The target is an HTH hxlR-type domain-containing protein from Bacteroidota.

Target sequence: MGMKKPIHTIETCNQSIGAVRDALYVLNGKWKLPLIVALSEGPKRFKEIQRALKDITPRVLSKELRELEQNEFVKREVFNTVPVSVIYELTEYSSCLDEVIESLRVFGMKHRERIIGVHHKDPEFALQDEEV

Starting minibinder sequence: SPMTKEELLAEFKRKAREILERYRRLGEENGKSKSEMLDDAFEVMLALAQDIYDEVGDEELLDEMFDAIEEILSQ

The two are predicted to dock like this:
């Protein structure tokens, strides 16, 4: 049996809106999900994360990491090495986001193909859609 | 008595400059590139800034500490 639409009552719709708002509240902005994806490759130093995300500034990255840490998706570990190593990694709890990220990736690819495909038939419509 | 925001920032800047000097010497002794040395120094400065933020919770101070890091590392 494929996925079924939930029964739509006013109460069910209100509950779904609230749940979606809660999810968006903790995953807000353009960097949190890409940051989680970057860390899914393994633990990283701050500058390694910054390089993986490219155009993020250190100030924005620090804020995004603190918020993800506050919501228990990321943990920060300090190791007494020379130099001192600060490592960020995903928590076990962050695995609850795996299906969300995959669904967003699939949707993003489909939507981009729909929009670019309509305009991309004109060869002068090249690649104006850069990072967000 | 607790330090003011201005006193915390001044102390942070002093420590950040000491960190840069220490890691400049360590980098030269260990044959590290300038980029590697700056990354190492940045990591320690960031850890210090985050420790201060964890204690005080002042977002404006944290922004100012980031400004200081950028200025110090650009020297």
């Amino acid at each position: 049996m494929g996925m079924k639409k939930p029964i739509h009552t006013i109460e069910t719709c209100n509950q779904s809106i609230g749940a979606v708002r809660d999810a968006l509240y903790v995953l807000n902005g353009k960097w949190k999900l890409p940051l989680i994806v970057a860390l899914s490759e393994g633990p990283k130093r701050f500058k390694e994360i910054q390089r993986a995300l490219k155009d993020i500034t250190p100030r924005v990255l620090s804020k995004e990491l603190r918020e993800l840490e506050q919501n228990e998706f990321v943990k920060r570990e300090v190791f007494n090495t020379v130099p001192v190593s600060v490592i960020y990694e995903l928590t076990e709890y962050s695995s609850c986001l795996d299906e969300v990220i995959e669904s967003l990736r699939v949707f993003g690819m489909k939507h981009r193909e729909r929009i670019i495909g309509v305009h991309h038939k004109d060869p002068e419509f090249a690649l104006q859609d850069e990072e967000v | 008595s607790p330090m003011t925001k201005e006193e915390l920032l001044a102390e942070f800047k002093r420590k950040a400059r000491e960190i840069l000097e220490r890691y400049r010497r360590l980098g030269e002794e260990n044959g590290k590139s300038k980029s590697e040395m700056l990354d190492d120094a940045f990591e320690v400065m960031l850890a210090l800034a985050q420790d201060i933020y964890d204690e005080v919770g002042d977002e404006e101070l944290l922004d100012e500490m980031f400004d200081a890091i950028e200025e110090i590392l650009s020297q």

All structures and binding outcomes described here are computed predictions, and none has been measured.

Round 1 introduces A47L in binder helix 2, where the alanine only grazes target V86. The variant's predicted engagement with the target intensifies. The leucine rests against target V78, and this added hydrophobic contact probably outweighs the losses elsewhere, which include a salt bridge from binder D54 to target R76. The A47L variant becomes the working design.

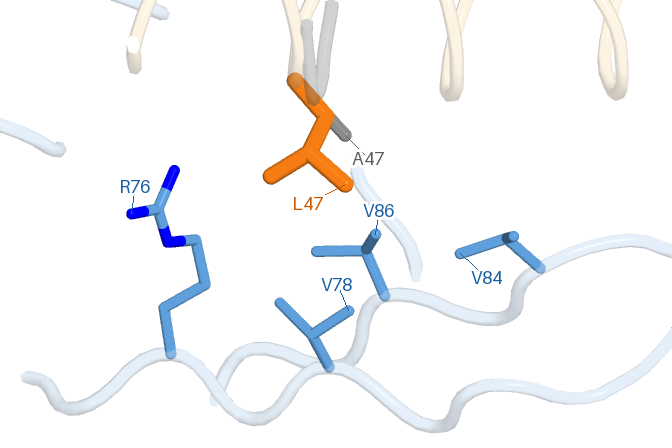
A47L beside target R76, V78, V84 and V86, with the old side chain in gray, the new one in orange and target residues in blue. Only one of the repeated predictions is pictured each time, with dashes for its possible hydrogen bonds; a bond that most other predictions lack is treated as absent in the text.

Round 2 tests Q50F, replacing a helix 2 glutamine that hydrogen-bonds to target R76. Predicted affinity is compromised. The ring lies against target S62, R66 and R76, but this packing apparently cannot replace a polar partner for the arginine. Q50 stays.

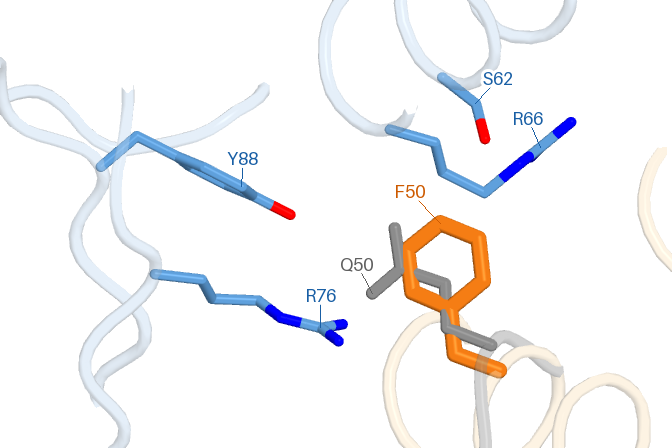
Q50F with target S62, R66, R76 and Y88.

In round 3, D39K changes a helix 2 aspartate that lies against target K47 and forms a salt bridge with R51. Modeling suggests that the binder loses much of its affinity. The variant cannot be placed reliably on the target and is dropped. Repulsion between the new lysine and these two basic residues is a plausible cause.

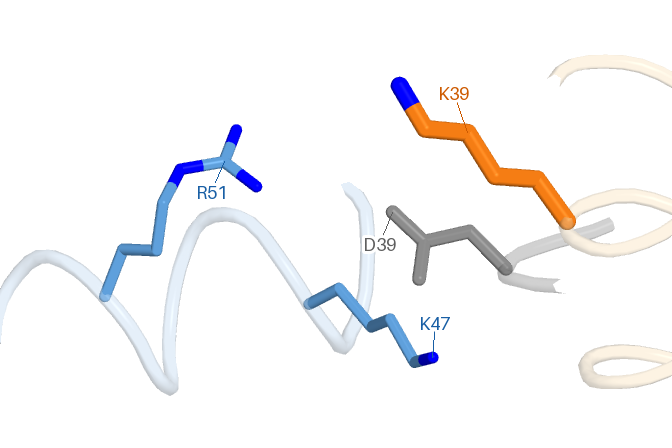
D39K with target K47 and R51.

Round 4 builds F42Q/E43D from the working design. In helix 2, F42 contacts target F46, K47 and P58, while E43 both packs and pairs its charge with target R45. The variant is predicted to be the weaker binder. D43 keeps the salt bridge and meets target V86, but Q42 only skims K47 and P58, and binder F66 also loses P58. Lost aromatic packing may be responsible, although this round cannot separate the substitutions.

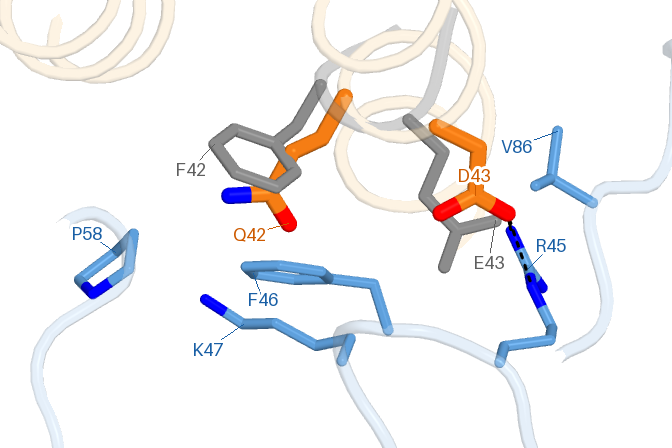
F42Q/E43D with target R45, F46, K47, P58 and V86.

Round 5, D39S/D40A, neutralizes two helix 2 aspartates: D39, at target K47 and R51, and D40, which pairs with target R45 and touches P83. Modeled engagement fades. A40 still reaches P83, but S39 has no stable partner. Binder L47 and Q50 gain contacts, while E59 loses its salt bridge to target R66. Removing acids from a basic patch likely explains the decline, and both aspartates stay.

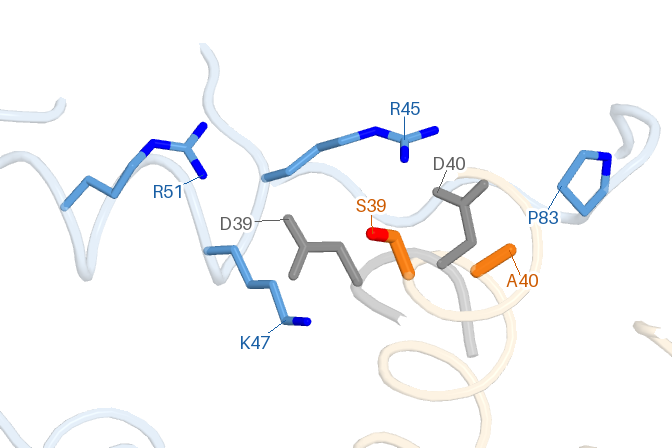
D39S/D40A with target R45, K47, R51 and P83.

Round 6 moves to helix 3 with F66H, where the phenylalanine covers target P58, R59 and S62. Predicted affinity is essentially unaltered. Histidine retains only the R59 contact, suggesting that the broader packing contributes little. The working design keeps F66.

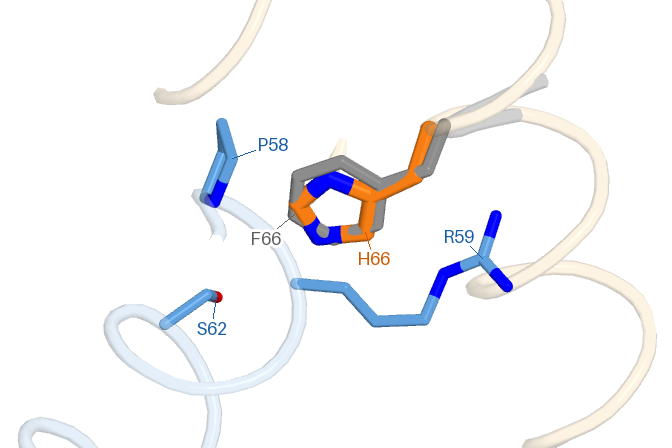
F66H with target P58, R59 and S62.

Round 7, D39F/F66Q, alters both the partner of target K47 and R51 and the ring over target P58, R59 and S62. Modeling indicates a loss of affinity. The binder sits differently, with F39 against target R76 and V78 and Q66 brushing target F46, K47 and Q50. Losing the R51 salt bridge may free it to shift, but neither substitution is isolated, and neither is kept.

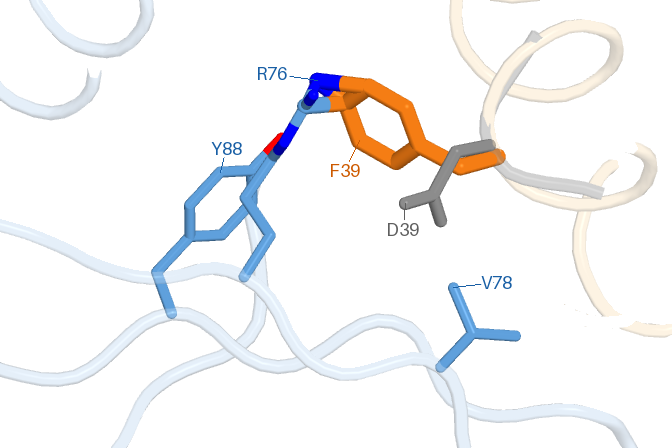
D39F with target R76, V78 and Y88, the old binder laid onto the new pose.

Round 8 applies L46F/E59Q. Binder L46, in helix 2, touches target F46, and binder E59, in helix 3, forms a salt bridge with target R66. This variant is expected to be a far weaker binder. No reliable bound arrangement emerges, so crowding by the larger ring and loss of the charge pair remain conjectures.

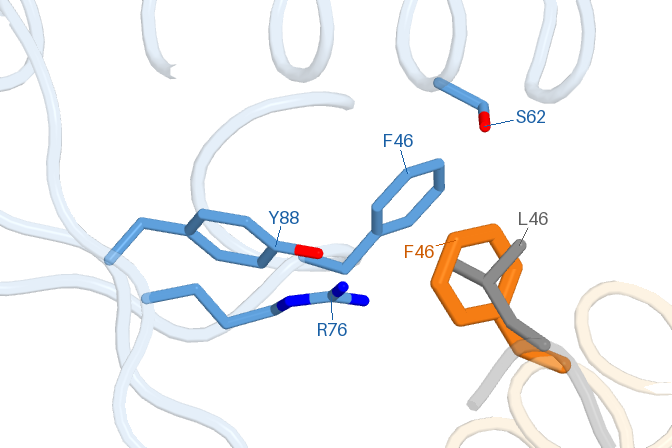
Binder L46F with target F46, S62, R76 and Y88.

In round 9, F42G removes the binder side chain that meets target F46, K47 and P58. Predicted engagement fades sharply. Glycine makes no lasting contact, and binder F66 loses target P58, although binder L47 gains target V86 and Q50 gains a hydrogen bond to target S62. The hydrophobic patch is probably left poorly covered, and glycine may also loosen the helix.

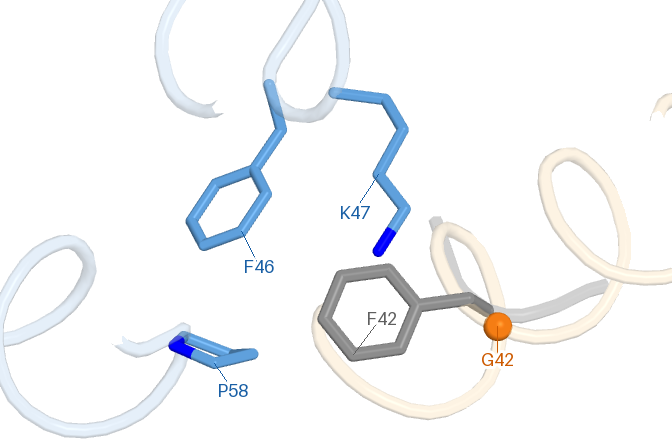
F42G with target F46, K47 and P58.

Round 10, F42Y, adds a hydroxyl to the same ring at target F46, K47 and P58. Computed affinity is severely compromised. Tyrosine keeps F46 and P58 but not K47. Elsewhere, binder D51 pairs with target R76, and D63 loses a backbone hydrogen bond to target R59. These modest changes hardly explain so large an effect, though the hydroxyl may be costly to bury. F42 stays.

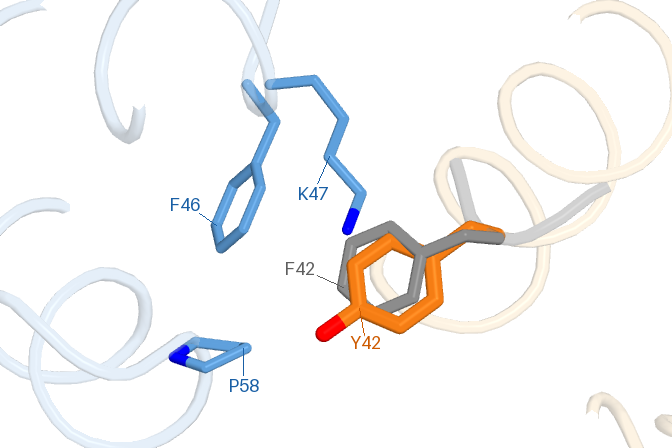
F42Y with target F46, K47 and P58.

Round 11 tests E43D alone, shortening the helix 2 acid that lies against and pairs with target R45. Modeling suggests that the binder gains affinity. D43 keeps the salt bridge and touches target V86, and binder D39 adds a backbone hydrogen bond to R45. In helix 3, E59 switches from target R66 to R59, which loses a hydrogen bond with binder D63 and a salt bridge with D67. The shorter acid may seat helix 2 more snugly, and the result points to F42Q as the liability in round 4. E43D joins the working design.

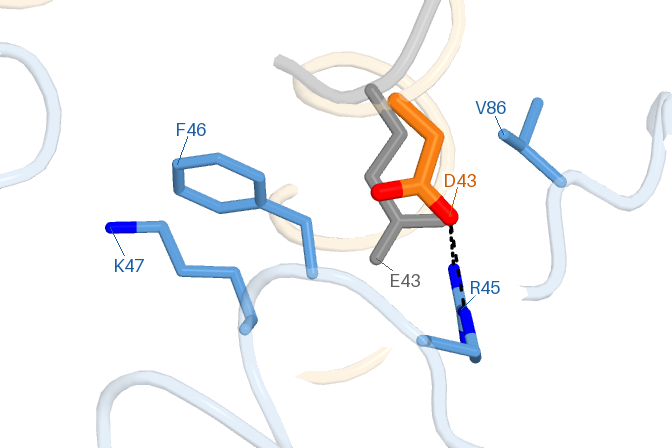
E43D with target R45, F46, K47 and V86.

Round 12 makes L62M in helix 3, where the leucine rests on target R59. The variant is predicted to be neither appreciably stronger nor weaker. Methionine only grazes target S62, while binder E59 returns to target R66, and hydrogen bonds gained with target Y88 and R59 may offset the lost packing. The working design is unchanged.

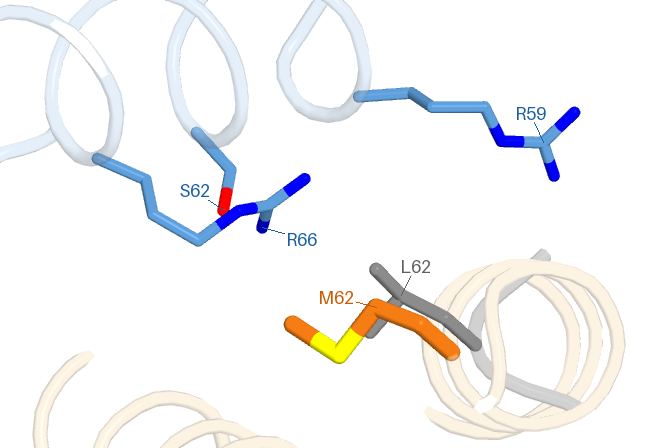
L62M with target R59, S62 and R66.

Round 13 places Y23K/L26V in helix 1. Y23 lies against target P83 and hydrogen-bonds to the V84 backbone, while L26 touches target V82. Modeled engagement falls steeply. Neither new residue holds a contact, and the binder adopts another pose. Helix 1 probably helps orient it by gripping this target loop, though each substitution's share is unknown.

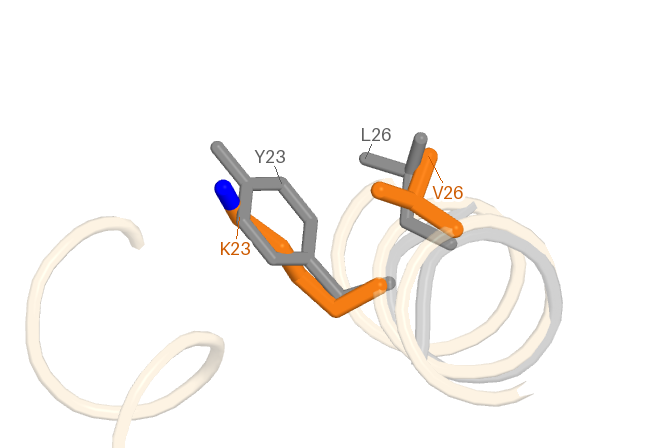
Y23K/L26V, with the old binder laid onto the new pose and no target residue close enough to draw.

Round 14 tests F66L at the helix 3 position facing target P58, R59 and S62. Predicted affinity is about the same. Leucine touches these residues only lightly, and helix 1 loses some loop contacts, while binder Q50 gains contacts with target R76 and Y88. As with histidine, the full phenylalanine packing seems dispensable, but the substitution is not carried forward.

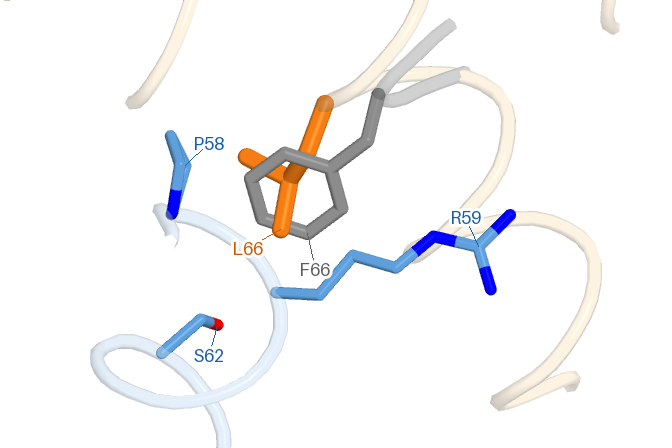
F66L with target P58, R59 and S62.

Round 15 combines Q50E/L62M, changing the glutamine bonded to target R76 and the leucine against target R59. Modeling indicates a gain in affinity. E50 forms a salt bridge with R76, M62 lies along R59, and binder D54 gains a salt bridge to target R66. Because L62M alone makes little difference, the new charge is the likelier cause, although a joint effect is possible. Both substitutions enter the working design.

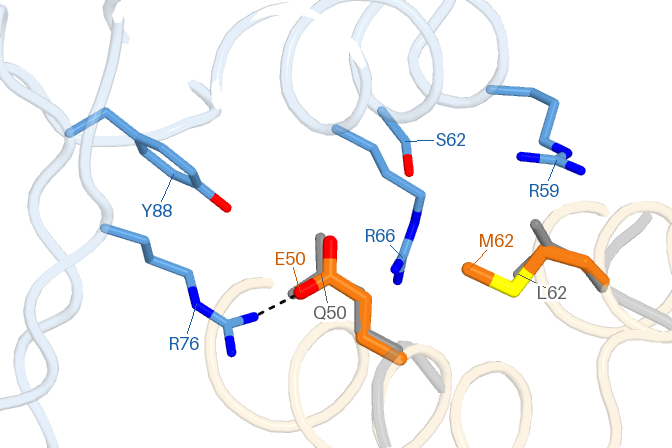
Q50E/L62M with target R59, S62, R66, R76 and Y88.

Round 16 builds S35A/E50P from that design. In helix 2, S35 brushes target R51 and E50 pairs with target R76. The variant is predicted to be by far the weaker binder. A35 has no stable contact, P50 scarcely reaches R76, and binder D54 loses target R66. Proline removes the charge and probably distorts the helix, though S35A cannot be ruled out as a contributor.

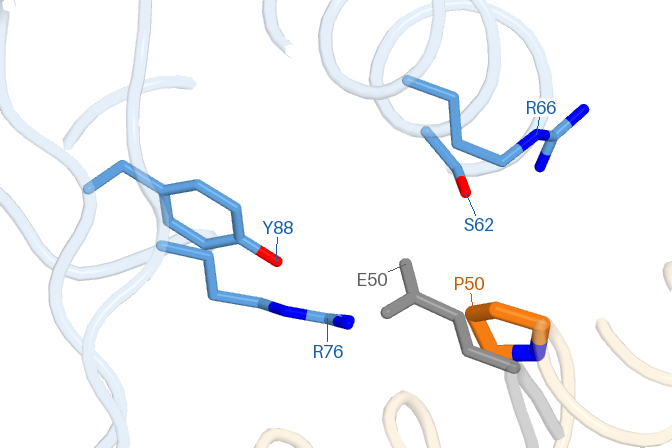
E50P with target S62, R66, R76 and Y88.

Round 17, D39Q/D43L, replaces two helix 2 acids: D39, which engages target R45, K47 and R51, and D43, which meets target R45 and V86. Predicted engagement fades greatly. The binder has no dependable placement, plausibly because the target's basic patch loses two charge partners at once.

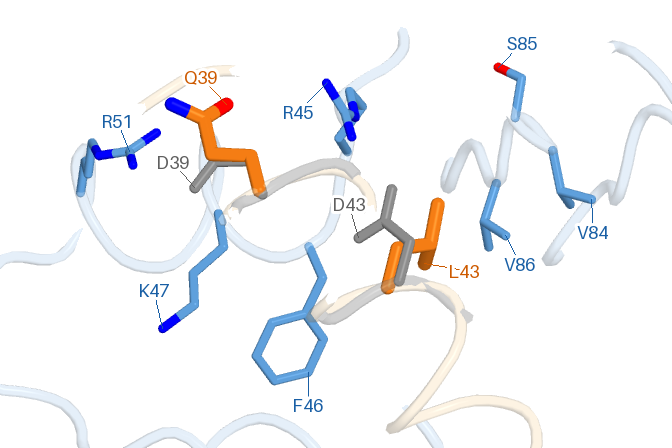
D39Q/D43L laid onto the earlier design's pose, near target R45, K47, R51 and V86.

In round 18, E59L replaces the helix 3 glutamate now paired with target R59. Computed affinity is compromised. Leucine finds no lasting partner, and binder M62 also loses R59. An acid seems useful here, since the glutamate can pair with either target R59 or R66. E59 stays.

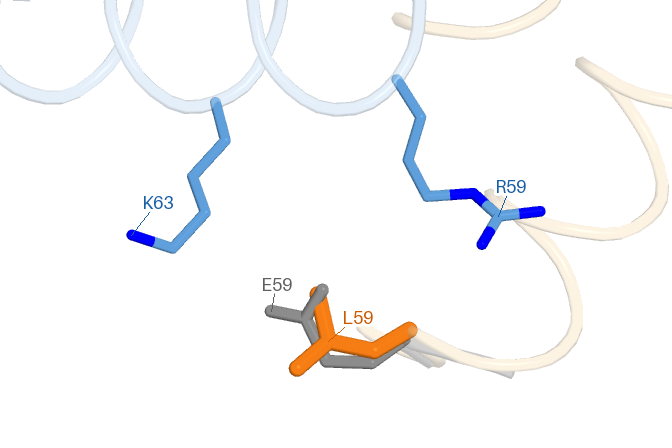
E59L with target R59 and K63.

Round 19 tests L46S at the helix 2 leucine that touches target F46. Modeling suggests that the binder loses affinity. Serine holds no contact, and the interface rearranges: binder D43, L47 and E59 gain contacts, while Y23, L26 and D54 lose some. The small polar side chain probably leaves a gap beside the target's ring, and it is not kept.

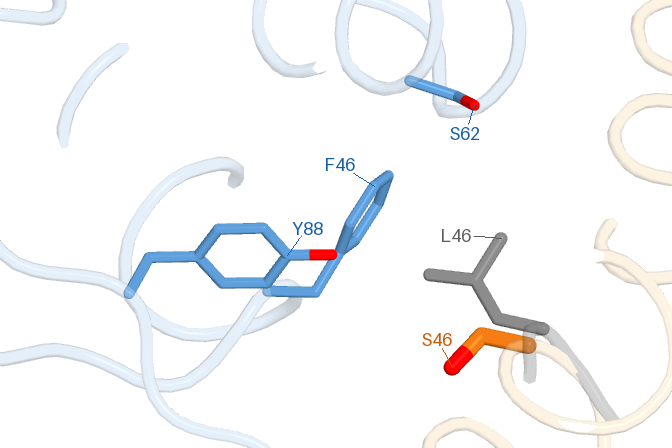
L46S with target F46, S62 and Y88.

The best design overall is the round 15 working design, E43D/A47L/Q50E/L62M. It is predicted to bind far better than the starting design, and its interface is modeled with confidence.

Final sequence: SPMTKEELLAEFKRKAREILERYRRLGEENGKSKSEMLDDAFDVMLLLAEDIYDEVGDEELMDEMFDAIEEILSQ

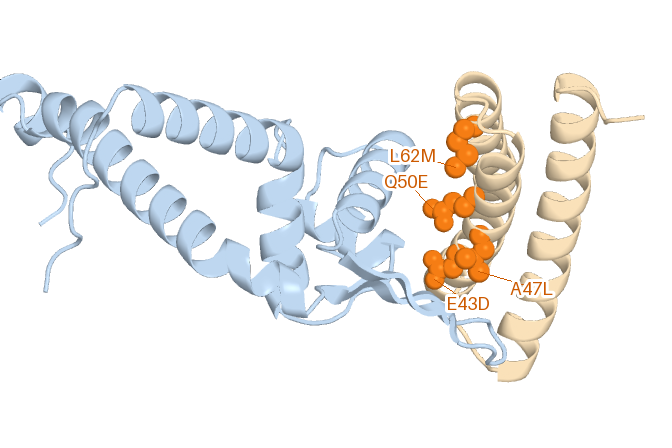
The final complex, with the target in pale blue, the binder in pale orange and the E43D/A47L/Q50E/L62M side chains as orange spheres.

The predictions favor a binder that surrounds a hydrophobic center with acids matched to the target's arginines. Helix 2 supplies the center: phenylalanine at 42 against target F46, K47 and P58, leucine at 46 against target F46, and leucine at 47 against target V78 and V86. Around it, binder D39 pairs with target R51, D40 and D43 with R45, E50 with R76, D54 with R66, and E59 and D63 with R59. Length matters as well as charge, since aspartate is favored over glutamate at binder position 43. Binder Y23 and L26, tested only together, appear to hold the target's V82 to V84 loop. Helix 3 offers some latitude, tolerating leucine or methionine at 62 and phenylalanine, histidine or leucine at 66.

On the binder, the predictions disfavor reversing the charge at 39, stripping acids from the interface, placing phenylalanine at 50, and shrinking L46 to serine. Proline within helix 2 is probably best avoided, as is replacing F42, where even tyrosine carries a large predicted cost.